# Side-chain swaps in a minibinder against 7,8-dihydroneopterin aldolase

The target was 7,8-dihydroneopterin aldolase from Enterobacterales.

Target sequence: MDIIFIEQLVIFTTIGIYDWEKNIKQKLILDVEMMWDKNLSNNRDDIDNYLNYSDVSEAILTYLTDNHFLLIEKVAEGVANLLMKKFGCPGVYIKVSKPNAVAQAKQVGIKIKRGLFLKNLI

Starting minibinder: SLYEYIKDEVLKNPKNPDDVGQRAVKLFREYLKKNGLPEEDYQYELQEVVHRVLQEYEKRKKQQ

Predicted starting complex, target first:
Amino acid sequence: MDIIFIEQLVIFTTIGIYDWEKNIKQKLILDVEMMWDKNLSNNRDDIDNYLNYSDVSEAILTYLTDNHFLLIEKVAEGVANLLMKKFGCPGVYIKVSKPNAVAQAKQVGIKIKRGLFLKNLI
Amino acid sequence: SLYEYIKDEVLKNPKNPDDVGQRAVKLFREYLKKNGLPEEDYQYELQEVVHRVLQEYEKRKKQQ
């Protein structure tokens, strides 16, 4: 089973619990890994059977732009569910980072694994 | 600088973190409008300025 990834996807969306946060868009950075079964899709170089990175990126951007979030955990959960349902990925890894949210840290964030990705944990 | 202006103005009479944040957002947006600058090009700078002002607010609050 292969891993397809998108690294450092930059997104501006409304996130946070405070009123001032609801008035602006804040930068989030996503790293995404998607499990892909090449045995089901890879008879040859058949583009119709491969995961389209542009379609994945667009789906994530649209989802996060169309929704409002309170917690970065909900961003990660929503993206994971989106990818598994829309693209049929048996497992995903999602990292959501919020840069400059803590003065002493470059970024803070959450990492989640869902589907068959979760089985690869100890 | 725009940060220093916003910081000094907002932190003259801060009420709470949400008040500080909303006033910082308002002043940043007024600057963009006054200078004909589209907010879409300055979203990261907006959030960064607001976070810096809030960090200064919390710092001063701890010092009394």

All structures and outcomes here are computed predictions, and none was tested in the laboratory.

## Along the binder's second and third helices

When R29Q/L54F was introduced, predicted binding held about steady, and the starting design remained the reference. Neither it nor this candidate could be placed reliably on the target, so there were no contacts to compare.

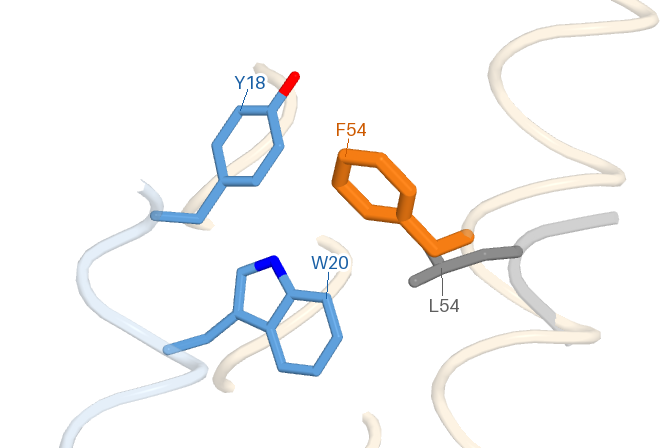
Binder swap L54F near target Y18 and W20, with the old side chain in gray, the new one in orange and target residues in blue. These views use one predicted model apiece and draw its polar contacts as dashes; only those that persist from model to model count as bonds in the text.

Q43L/Q55H appeared beneficial to predicted binding and became the reference. A well-defined complex emerged, with helix 3 setting L43 against target F12 and H55 against target A103. Leucine suits an aromatic neighbor better than polar glutamine does, although neither swap was tried alone.

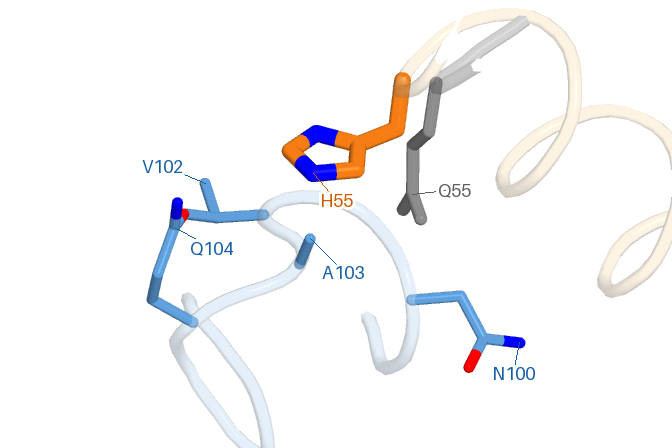
Binder swap Q55H with target N100, V102, A103 and Q104.

For V25I/H51L, the prediction was essentially no change, and the reference stayed. On helix 2, the larger I25 reached target W20 as well as I24. On helix 3, L51 still met W20 but could not make histidine's hydrogen bond to target Q26. Binder Q47 took up a bond to Q26 and binder Q22 gained one to target N23, while binder D18 lost hold of target D19. Gains and losses may have canceled.

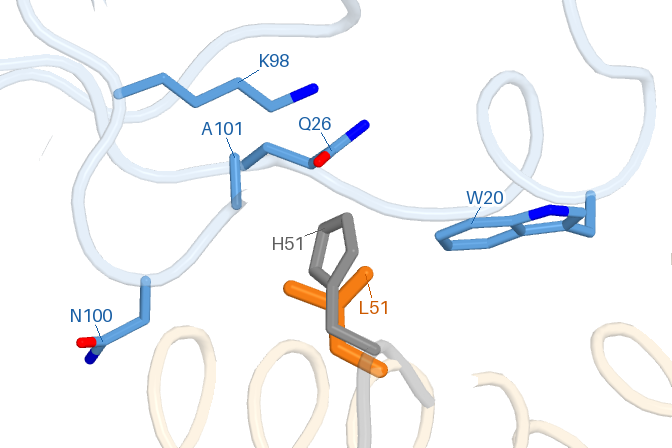
Binder swap H51L with target W20, Q26 and N100.

## Helix 3 across target K27, I24 and W20

With Y44E/L46F, binding was expected to increase, and this candidate became the reference. E44 kept tyrosine's contacts with target F12 and K27, trading a hydrogen bond to target N100 for a salt bridge with K27. F46 offered target I24 a broader nonpolar face. Binder H51 and H55 gained hydrogen bonds to the N100 backbone, while binder Q47 lost one to the K27 backbone. Either swap could have driven the gain.

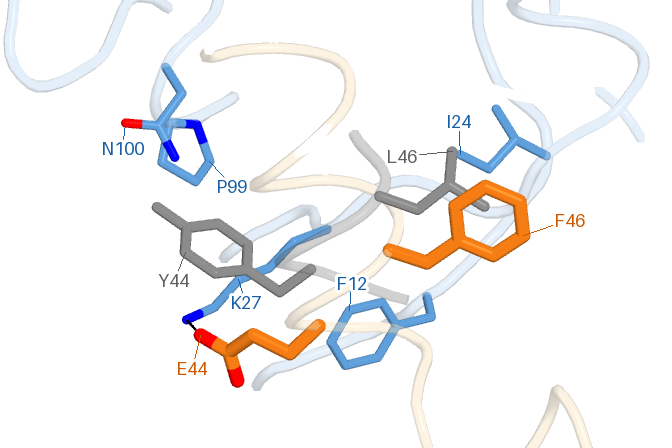
Binder swaps Y44E/L46F with target F12, I24, K27 and N100.

Carrying L54S/E58Q, the binder was severely impaired in predicted binding, with no dependable placement, and was dropped. L54 had rested against target W20, whereas E58 had made no consistent contact. Replacing a tryptophan's nonpolar partner with small, polar serine was the likelier cause.

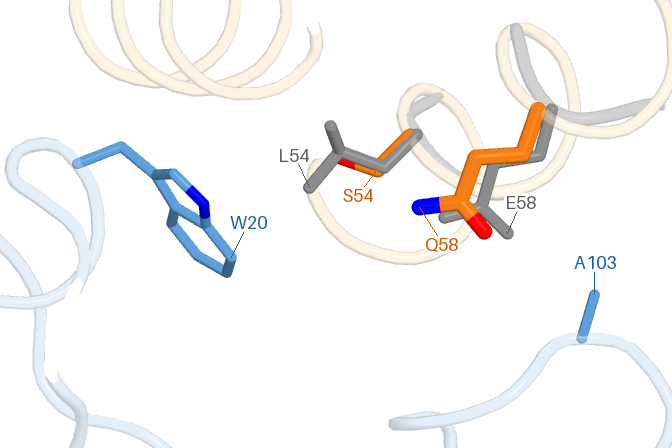
Binder swaps L54S/E58Q, overlaid on the earlier design's pose, with target W20 and A103.

## Around target D19, N23 and Q26

Introducing Q22M/H51T gave looser predicted binding, so the reference stayed. M22 remained beside target D19 and W20, touching N23 without glutamine's hydrogen bond. The short T51 only grazed target W20, N100 and A101, forfeiting histidine's bonds to Q26 and the N100 backbone. Binder H55 also lost its N100 bond. New bonds from binder Q47 to target Q26 and the K27 backbone apparently did not compensate.

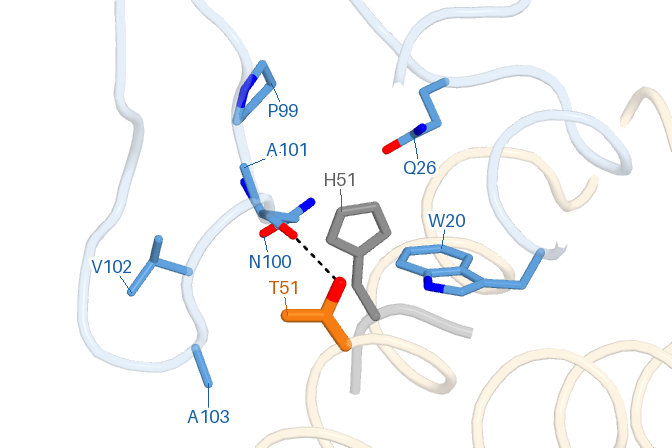
Binder swap H51T with target W20, Q26, N100 and A101.

Q22K/L43F appeared highly detrimental in the model, which no longer settled on a binding mode, and was discarded. Lysine put a charge where binder Q22 had met target W20 and N23, even if acidic D19 lay nearby. Phenylalanine added bulk where binder L43 had fitted against target F12 and K25. Either might have been responsible.

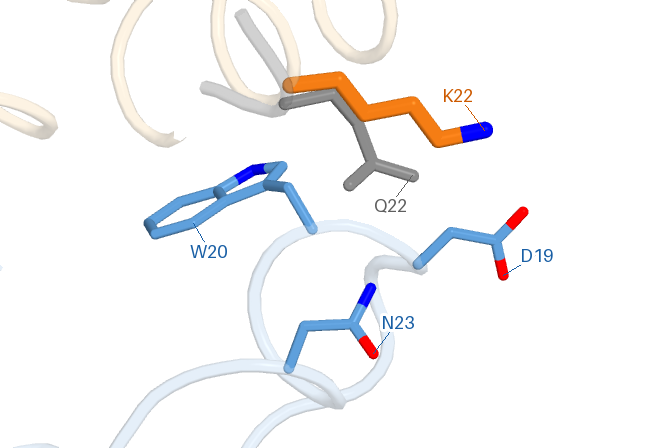
Binder swap Q22K with target D19, W20 and N23.

For P17M/Q47R, the prediction was a large regression, with the binder's position uncertain, and the reference stayed. Binder P17 had only brushed target W20, though proline may have shaped the start of helix 2. Binder Q47 had lain against target Q26, where a long, positive arginine might crowd the interface or repel neighboring K27.

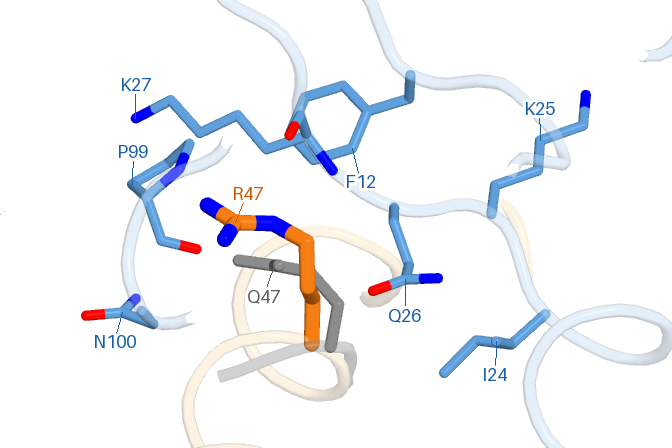
Binder swap Q47R, overlaid on the earlier design's pose, with target K25, Q26 and K27.

With Q22L alone, binding was expected to increase, and the swap joined the reference. Leucine kept the contacts with target D19 and W20 but gave up the hydrogen bond to target N23. That bond was evidently dispensable, perhaps because a nonpolar, helix-friendly side chain beside the tryptophan was worth more.

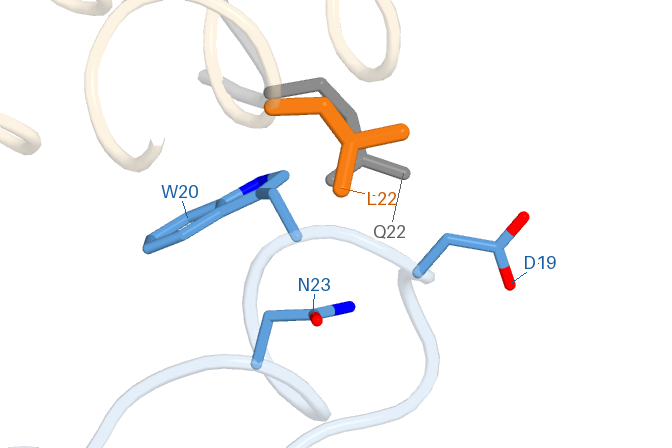
Binder swap Q22L with target D19, W20 and N23.

Carrying D18E/L43I, the binder was greatly impaired in predicted binding and lacked a clear docking position, so neither swap was kept. Binder D18 had hydrogen-bonded to the backbone of target D19 and W20, despite D19's like charge. Glutamate's extra carbon may have spoiled that geometry, or isoleucine's branching may have altered the fit of binder position 43 against target F12.

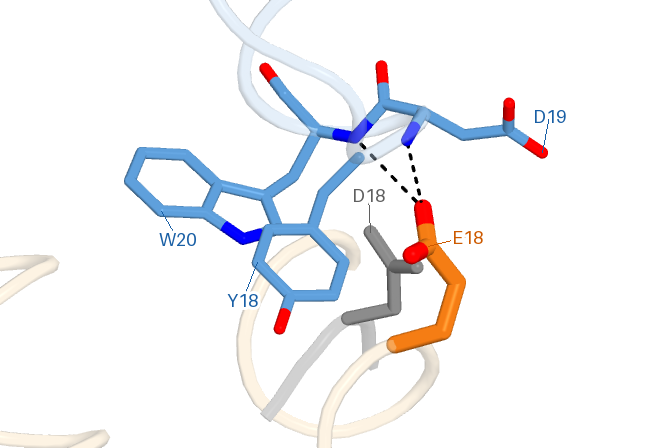
Binder swap D18E with target Y18, D19 and W20.

## The surface of target W20 and I24

When V25I was introduced alone, the model predicted tighter binding, and this candidate became the reference. Valine had touched only target I24, whereas isoleucine also reached W20 and N23, plausibly filling spare room. The same swap had brought no net gain alongside H51L in an earlier background, so a swap's value may depend on its neighbors.

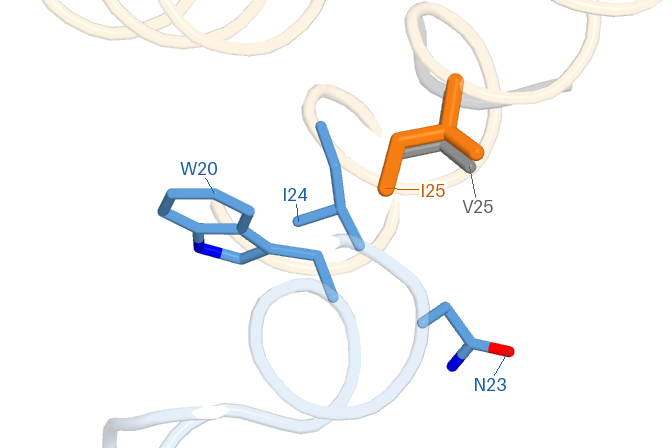
Binder swap V25I with target W20, N23 and I24.

F46L/H51L appeared detrimental to predicted binding and was not kept. L46 still met target I24, but L51 retained only target W20, losing Q26 and N100. The losses spread: binder I25 left target N23, binder V50 left I24, and binder H55 lost its bond to the N100 backbone.

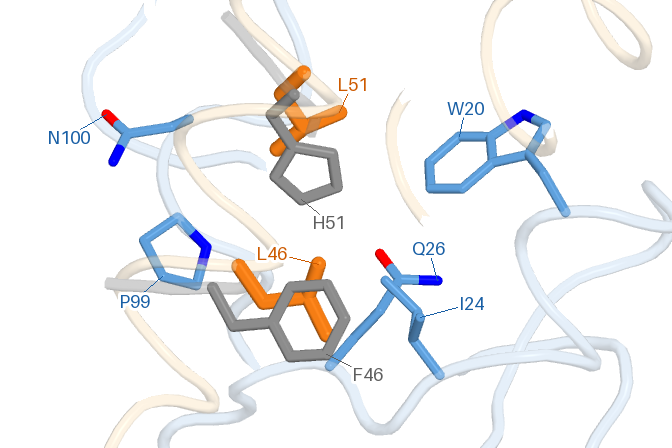
Binder swaps F46L/H51L with target W20, I24, Q26 and N100.

For F46V, the prediction was a steep regression, and the reference stayed. Valine scarcely reached target I24, and binder I25, V50 and H51 lost their packing with target N23, I24 and Q26, respectively. This single swap suggested that the large ring helped seat both helices.

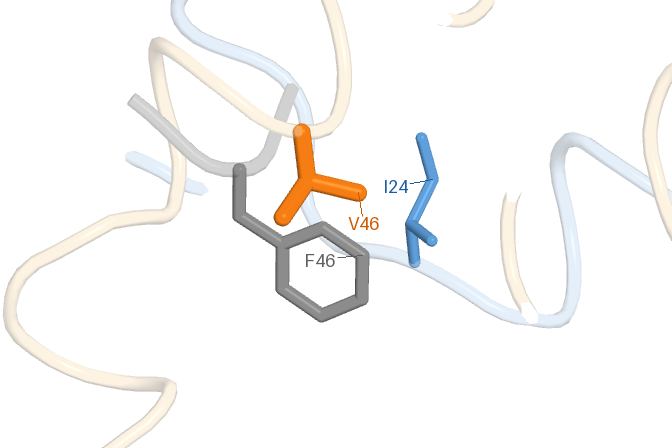
Binder swap F46V with target I24.

With H51L alone, binding was expected to stay about level, leaving the reference in place. Leucine lost the hydrogen bond to target Q26 and only skimmed W20, Q26, P99 and N100, so the contacts did not explain the tolerance. The result pointed to F46L, alone or in combination, as the liability in F46L/H51L.

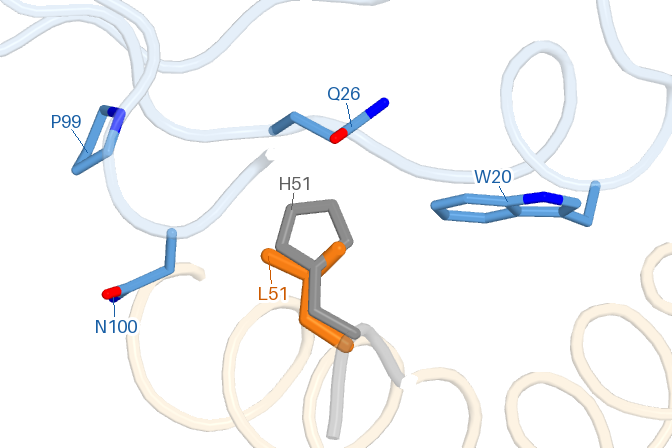
Binder swap H51L with target W20, Q26, P99 and N100.

## The target's D19–W20 backbone and K27 strand

Carrying D18L/E44D, the binder was sharply impaired in predicted binding and was set aside. L18 touched target D19 and W20 and removed the like-charge pairing, but could not hydrogen-bond to their backbone. Binder L22 and I25 also slipped from target N23, and binder H51 from W20. Since D44 kept both its contact with target F12 and the K27 salt bridge, the lost backbone bonds were the likelier cause.

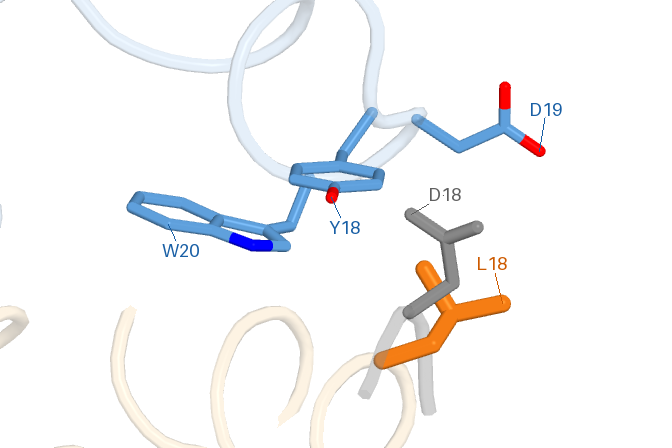
Binder swap D18L with target Y18, D19 and W20.

Introducing Q47V/L54E gave far looser predicted binding and no trustworthy complex, so the reference stayed. Binder Q47 had lain along target Q26 and K27 and bonded to the K27 backbone, which valine's side chain cannot do. Glutamate put a charge where binder L54 had covered target W20. Either change could have been costly.

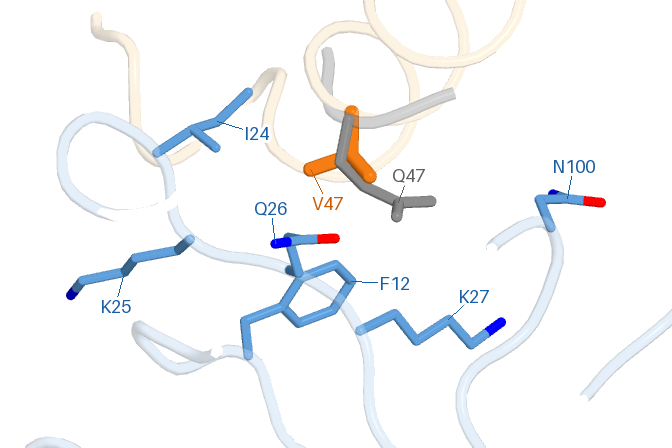
Binder swap Q47V with target Q26, K27 and N100.

## What the target wants from a binder

The best design carried Q22L/V25I/Q43L/Y44E/L46F/Q55H. It had a confidently modeled interface and was predicted to bind far better than the start.

Final sequence: SLYEYIKDEVLKNPKNPDDVGLRAIKLFREYLKKNGLPEEDYLEEFQEVVHRVLHEYEKRKKQQ

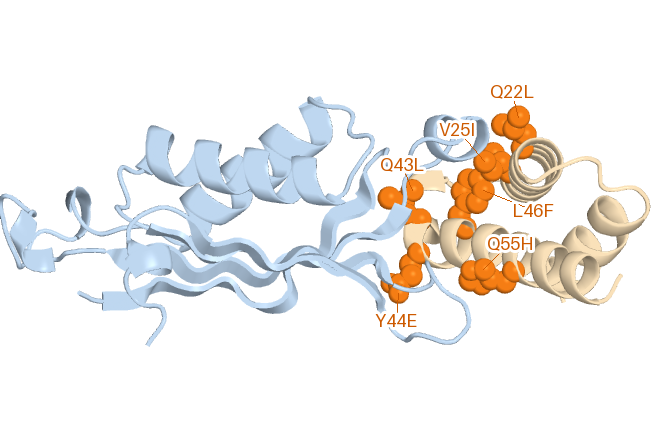
The final complex, with the target in pale blue, the binder in pale orange and side chains that differ from the start as orange spheres.

The predictions favored nonpolar cover for target W20 and I24, supplied by binder L22, I25, F46, V50 and L54, with binder L43 against target F12. Single swaps gave the clearest evidence: leucine over glutamine at binder position 22, isoleucine over valine at 25, and phenylalanine far over valine at 46.

Around that cover, the favored design placed polar side chains against the target's backbone: binder D18 at D19 and W20, R29 at N23, Q47 at K27, and H55 at N100. Acidic binder E44 paired with target K27. Binder H51 bonded to target Q26, although leucine was tolerated there.

The predictions argued most directly against shrinking binder F46. They also discouraged a polar or charged residue at binder position 54, lysine at 22, threonine at 51, and replacing D18, L43 or Q47, though those warnings came from paired swaps whose individual costs remained uncertain.